User: How does the starting design, a 91-residue minibinder, sit on its target, a plasmid stabilization protein from Actinomycetota?

Target: MDRVLLATRAARDLRRLGPGPELDRIEAALRRLGDDEAKLDIKPLTGSAPWLRLRVGDWRIVFRPAEEALLVARIIHRSELQQAVRTLE

Starting binder: MSEEFEELLEGVEEAEEKVKEELKEKGYTLQAMGFILEEDNTARIVAFAVKDGKSKAIETPPFPIEKSRELMPELVKKMMALLDVVPLSEQ

Co-folded model of the target and the binder:
Amino acid sequence: MDRVLLATRAARDLRRLGPGPELDRIEAALRRLGDDEAKLDIKPLTGSAPWLRLRVGDWRIVFRPAEEALLVARIIHRSELQQAVRTLE
Amino acid sequence: MSEEFEELLEGVEEAEEKVKEELKEKGYTLQAMGFILEEDNTARIVAFAVKDGKSKAIETPPFPIEKSRELMPELVKKMMALLDVVPLSEQ
């Protein structure tokens, strides 16, 4: 079980989605990510170690290990993934 | 997304600017800052500070989300007090 840390930019990404079923699914996926109890669609971002992405429908939760937590940096539509990856550190 | 979450995010965004400034005064760069949501409607704020290629994480104690704006100045003060106590580690 890992703590899920939402960076301020990821929290703003969530706010931008607004209420609805997509937000509900993303929030559920974030809880499962921290619980480590469910099969999750996680893959590394090629060429951007140590960043990973969790797929939730058309959305991507971009995160990395950090200390004893998972740092979620972005929560974005798949169409924005390539551009967002260029800004990761 | 609840009204409490919106207030937490606004409070953390405001705190981030203050933390960045205070860290800079002490020779650190704020690498990242965010929050952890816990099951009992509480949160913690975590900041990653970097100096000379080494980093540390400083945290607030847990606090009720509905009181985030009220408590934020005290929380920032407590987190910043840990800066000299928490050891640096390699990035």
């Amino acid at each position: 079980m890992d703590r899920v840390l939402l960076a301020t930019r990821a929290a703003r990404d969530l706010r931008r989605l607004g209420p609805g079923p997509e937000l509900d699914r993303i929030e559920a996926a974030l809880r499962r990510l921290g619980d480590d109890e469910a099969k999750l669609d996680i893959k590394p971002l090629t060429g951007s170690a140590p960043w990973l992405r969790l797929r939730v429908g058309d959305w991507r939760i971009v995160f990395r290990p950090a200390e004893e937590a998972l740092l979620v940096a972005r929560i974005i539509h798949r169409s924005e993934l390539q551009q967002a990856v260029r800004t990761l550190e | 997304m609840s009204e409490e979450f919106e207030e937490l995010l606004e409070g953390v965004e405001e705190a981030e600017e203050k933390v960045k400034e205070e860290l800079k005064e002490k020779g650190y760069t704020l690498q990242a800052m965010g929050f952890i949501l816990e099951e009992d409607n509480t949160a913690r704020i975590v900041a990653f500070a970097v100096k000379d290629g080494k980093s540390k994480a400083i945290e607030t104690p847990p606090f009720p989300i509905e009181k985030s704006r009220e408590l934020m100045p005290e929380l920032v003060k407590k987190m910043m007090a840990l800066l000299d106590v928490v050891p640096l580690s390699e990035q």

Model: Every structure and outcome here is predicted, with nothing measured. The binder's first strand lies along the target, with M33 and F35 making backbone hydrogen bonds to target T8 and L6. On its first helix, F5 and L9 cover target A11, while E6 and E13 form salt bridges with target R15 and R12. Binder I36, V46 and F48 surround target L5.

User: Any binding benefit from L9I+E10K+M33F?

Model: None; it's a predicted liability. Binder I9 loses leucine's contact with target R12, F33 lacks the backbone bond to target T8, and K10 puts positive charge near target R15. The starting design remains the current lead.

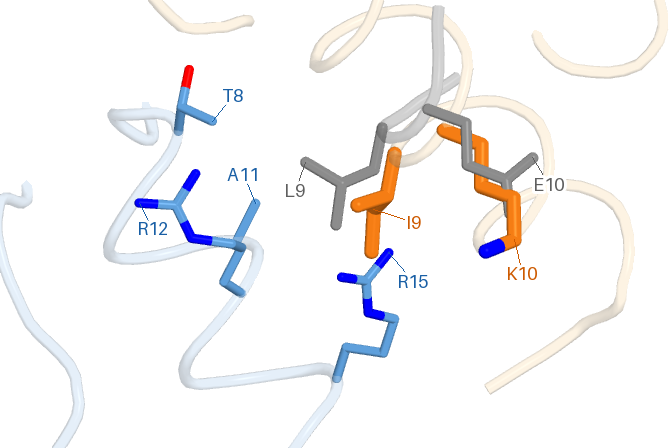
L9I and E10K near target T8, A11, R12 and R15, with old side chains gray, new ones orange and target residues blue. In every panel, a dashed line is a polar contact in that particular model; the text goes by what most predictions agree on, which may be fewer bonds.

User: True or false: F5L+L9V+S89E would boost affinity.

Model: False; predicted affinity goes down. The binder's new L5 leaves target A11, and V9 keeps A11 but no longer reaches either arginine. The smaller side chains probably leave the target helix less well covered.

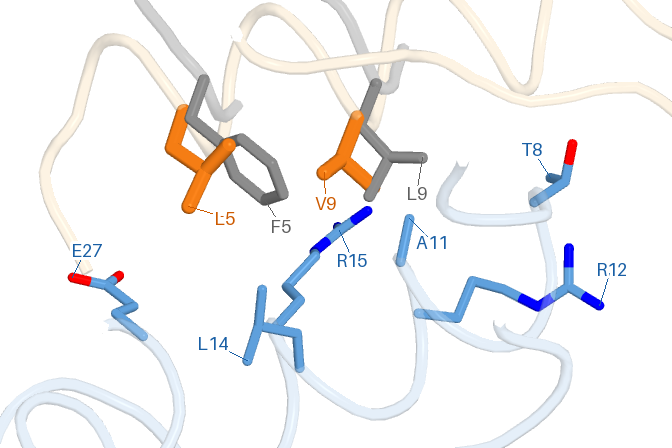
L9V and F5L near target A11, R12, L14 and R15.

User: Is binding lost with L9F+F48I+E90K?

Model: No, the prediction shows a gain, and this becomes the current lead. Binder F9 meets the same target A11, R12 and R15, perhaps with broader coverage. I48 gives up target A66, and K90 grazes target E67 with a complementary charge. Binder S55 also gains a hydrogen bond to E67. No single replacement can claim the credit.

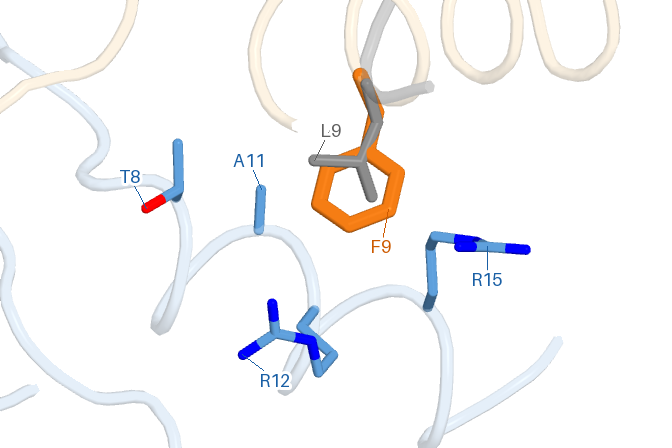
L9F beside target T8, A11, R12 and R15.

User: With I36F+A57N+E59Q, is binding tightened or loosened?

Model: Greatly loosened, by the look of the prediction. Binder F36 adds target V4 and A69 to its contacts, but N57 eases away from target E67 and neutral Q59 loses the salt bridge to target R3. Binder E38 picks up R3, apparently without making up for the changes.

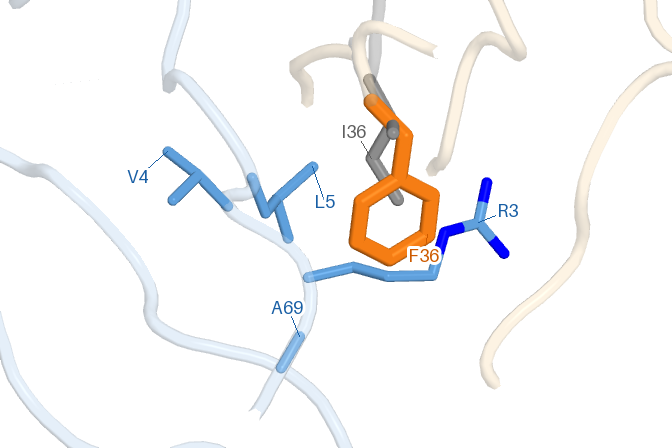
I36F among target R3, V4, L5 and A69.

User: Does A32I+F35Y+K90H hurt binding?

Model: Yes, it's predicted to hurt. Binder I32 and Y35 keep their predecessors' partners, while H90 leaves target E67 and binder S55 loses its bond there. Tyrosine's hydroxyl may also suit the nonpolar patch at target L6 and A11 poorly.

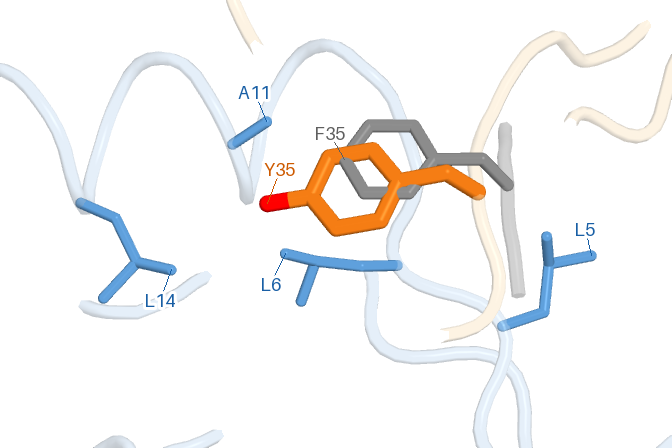
F35Y beside target L5, L6, A11 and L14.

User: Could G11A+I45V+T60S cost the binder some grip?

Model: No, the modelled grip tightens, making this the current lead. None of these positions holds a lasting contact with the target before or after, so contacts don't explain it. Alanine favors helices more than glycine does and may steady the binder's first helix.

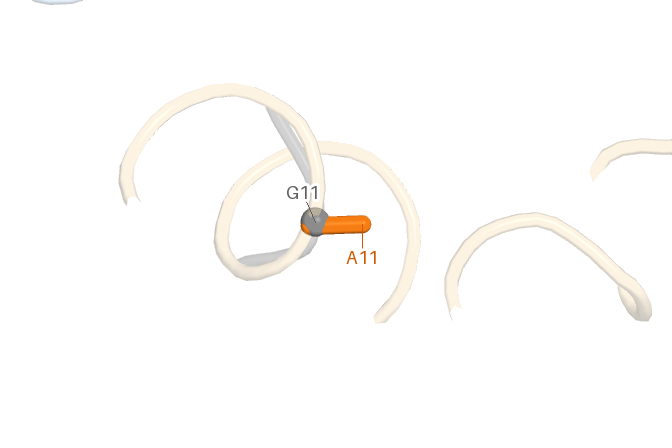
G11A, with no target residue close enough to draw.

User: Any binding benefit from E6D+E10L+A32I?

Model: None; predicted binding weakens. The shorter binder D6 keeps its salt bridge to target R15 but no longer nestles against it. L10 removes the bridge that binder E10 makes to R15 in the current lead. I32 still meets target L71, while binder I48 and S55 leave target E67.

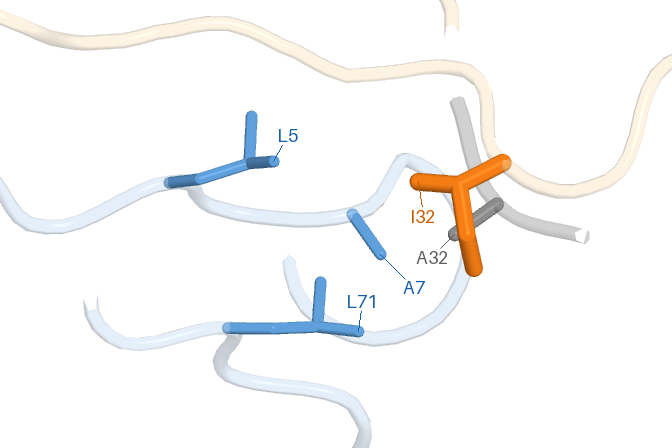
A32I near target L5, A7 and L71.

User: True or false: E14K+I65A+E66S would raise affinity.

Model: True, computed affinity goes up, and this is now the current lead. All three positions lie outside the interface, so any effect is probably indirect. Elsewhere, binder F5 gains contact with target L14, and binder I48 loses target L5.

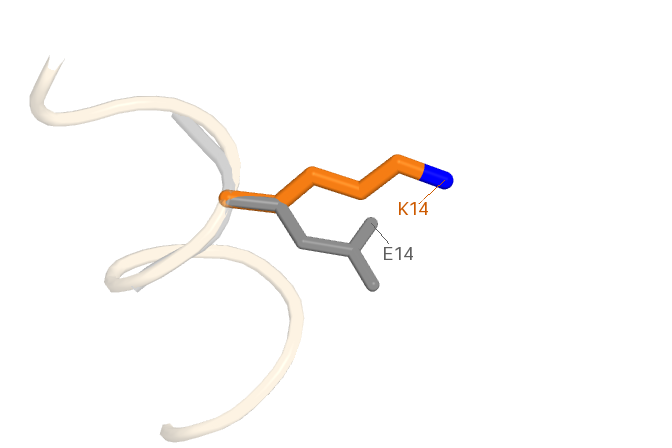
E14K, with no target residue near enough to draw.

User: Is binding lost with F5L+F9V+M33V?

Model: Yes, predicted binding declines sharply. Binder position 5 lets go of target L6, A11 and L14, V9 loses target A11 and R15, and V33 lacks the backbone bond to target T8. Weakening the helix and strand contacts together may explain the size of the drop.

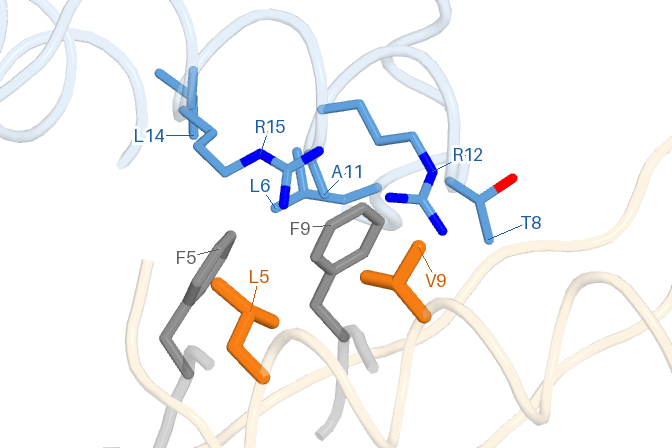
F9V and F5L facing target L6, T8, A11, R12, L14 and R15.

User: Does E13Y+K56N+E59Q tighten or loosen binding?

Model: It loosens it in the model. Binder Y13 only brushes target R12, where glutamate forms a salt bridge. Q59 again loses target R3, and N56 drops a faint contact with target E67. Removing charges that complement the target is a plausible cause.

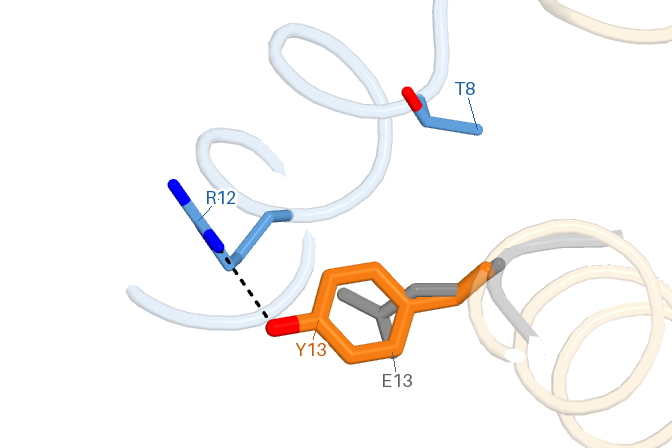
E13Y beside target T8 and R12.

User: Does E6S+F35V+E39Q hurt binding?

Model: Yes, badly, according to the prediction. Binder S6 and Q39 give up salt bridges to target R15 and R31. V35 keeps the backbone bond, which needs no particular side chain, but loses the ring's hold on target L6 and A11. Binder F5 also slips off that patch.

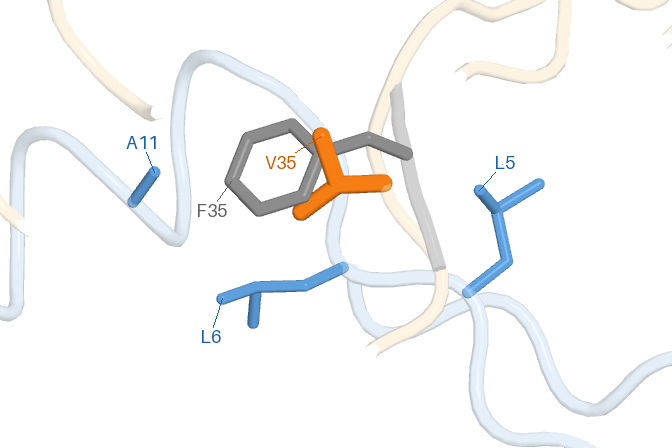
F35V beside target L5, L6 and A11.

User: Could F9Y+E16P+I48V cost some grip?

Model: Yes, the predicted grip loosens a great deal. Binder Y9 keeps most of phenylalanine's partners but loses target T8. P16 drops the hydrogen bond to T8, and V48 falls short of target E67. Proline may also distort the helix, so tyrosine can't be singled out.

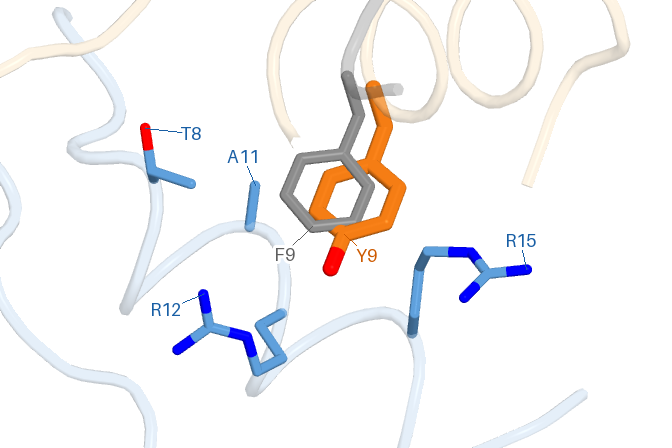
F9Y beside target T8, A11, R12 and R15.

User: Any binding benefit from M1I+F5L+Q31Y?

Model: No benefit or harm is predicted, so the current lead stays. Binder I1 trades target L14 for R15, and position 5 again loses its contacts. Y31, however, turns a glancing approach into hydrogen bonds with target R64 and the backbone of target E89, which may offset that loss.

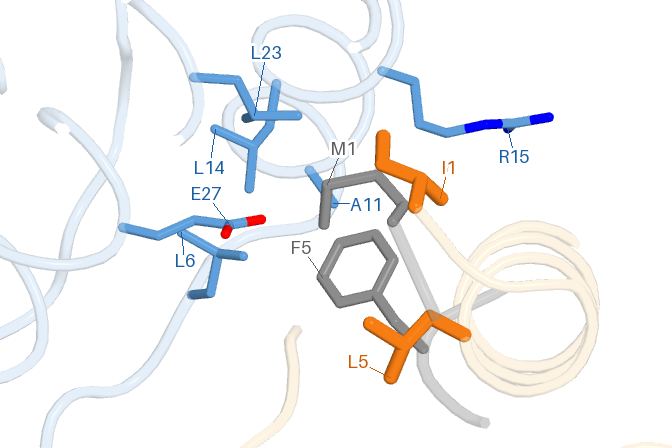
M1I and F5L near target L6, A11, L14, R15 and L23.

User: True or false: F9L+E13L+A57V would boost affinity.

Model: False; predicted affinity stays about level, and the current lead stands. Binder L9 retains target A11, R12 and R15, and V57 stays against target E67. L13 exchanges the salt bridge for nonpolar contact with target R12 and T8, possibly covering for position 9's loss of T8.

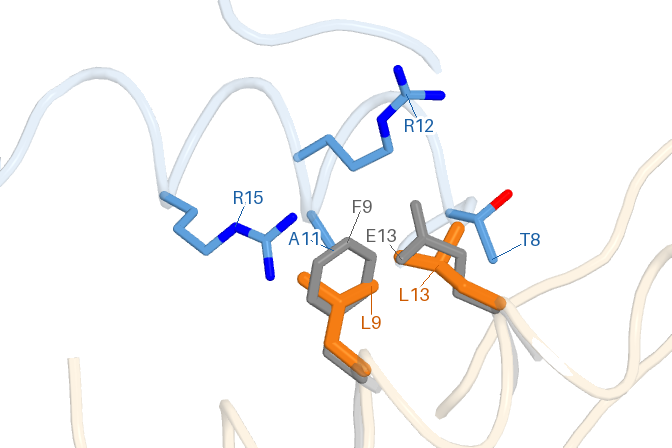
F9L and E13L facing target T8, A11, R12 and R15.

User: Is binding lost with F9M+E13Q+K56S?

Model: Yes, modelled binding declines. Binder M9 loses target T8, Q13 touches target R12 without a salt bridge, and S56 leaves target E67. Unlike leucine in the previous step, glutamine doesn't pick up T8, which may be part of the difference.

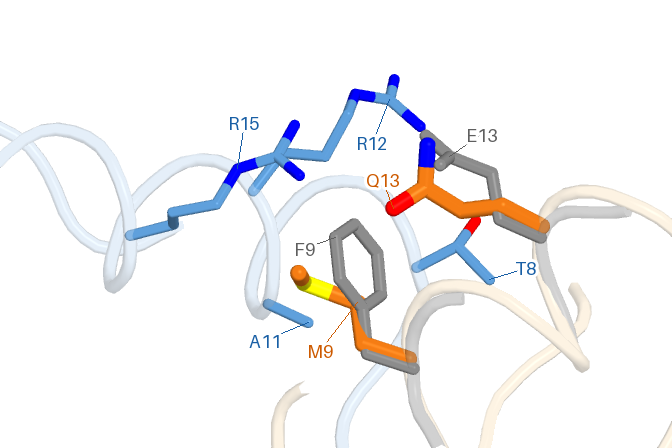
F9M and E13Q facing target T8, A11, R12 and R15.

User: With E16D+M33L+G34Y, is binding tightened or loosened?

Model: Loosened, going by the prediction. Binder D16 and L33 both lose hydrogen bonds to target T8. Y34 gains contacts with target L5, L6, A7 and L71, but a ring in place of glycine may crowd the paired strands.

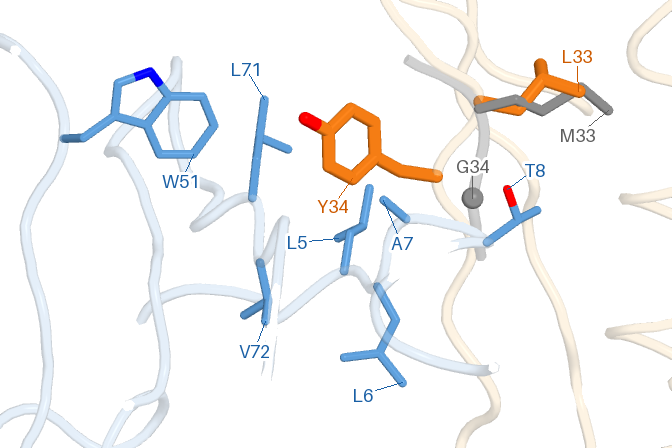
G34Y and M33L near target L5, L6, A7, T8 and L71.

User: Does F35M+R44Q+E59D hurt binding?

Model: Yes, weaker binding is predicted, though the contacts don't clearly say why. Binder Q44 removes a positive charge near target R3, D59 keeps the salt bridge there, and M35 retains its partners and adds target T8. Binder F5 does lose target L6, so flexible methionine may support that patch less well than a ring.

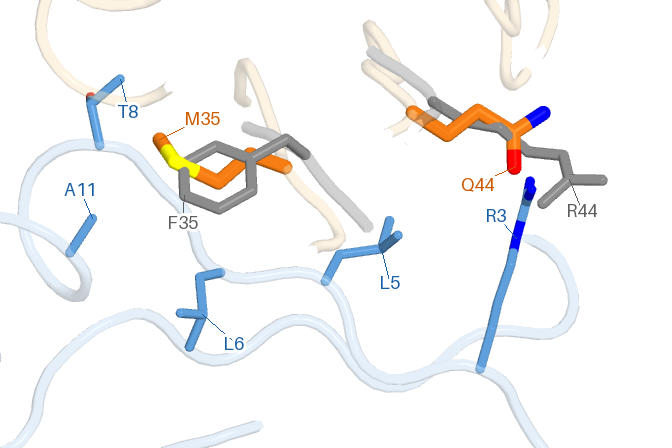
F35M and R44Q near target R3, L5, L6, T8 and A11.

User: Which design comes out best?

Model: The one carrying L9F+F48I+E90K, G11A+I45V+T60S and E14K+I65A+E66S. It is predicted to bind far better than the start, with a confidently modelled interface.

Final binder: MSEEFEELFEAVEKAEEKVKEELKEKGYTLQAMGFILEEDNTARVVAIAVKDGKSKAIESPPFPASKSRELMPELVKKMMALLDVVPLSKQ

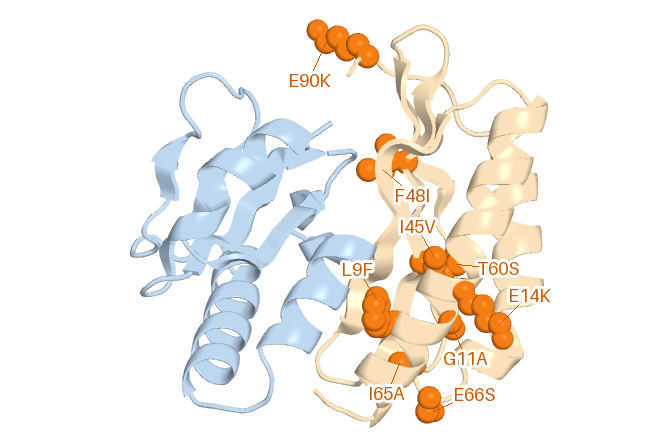
The final complex, with the target pale blue, the binder pale orange and side chains that differ from the start as orange spheres.

User: What does this target want from a binder?

Model: The predictions favor a strand paired with target L6 and T8, beside a nonpolar cluster covering target L6, A11 and L14. Because replacements come in groups, individual preferences are inferences.

On the binder, phenylalanine is favored at 5, 9 and 35, although leucine at 5 or 9 can be tolerated alongside other changes. M33 goes with an intact backbone bond to target T8, which every alternative tried loses. Small A32 and G34 appear to suit the strand, and I36 and V46 cover target L5.

Around that core, the predictions favor binder glutamates: E6 for target R15, E13 for R12, E39 for R31, E59 for R3, and E16 for a hydrogen bond to T8. Leucine may serve at 13. Binder I48, S55 and A57 meet target E67, and changes outside the interface can help too.

The models argue against valine or isoleucine at binder position 9, valine at 35, proline in the first helix, and neutralizing several of those glutamates at once.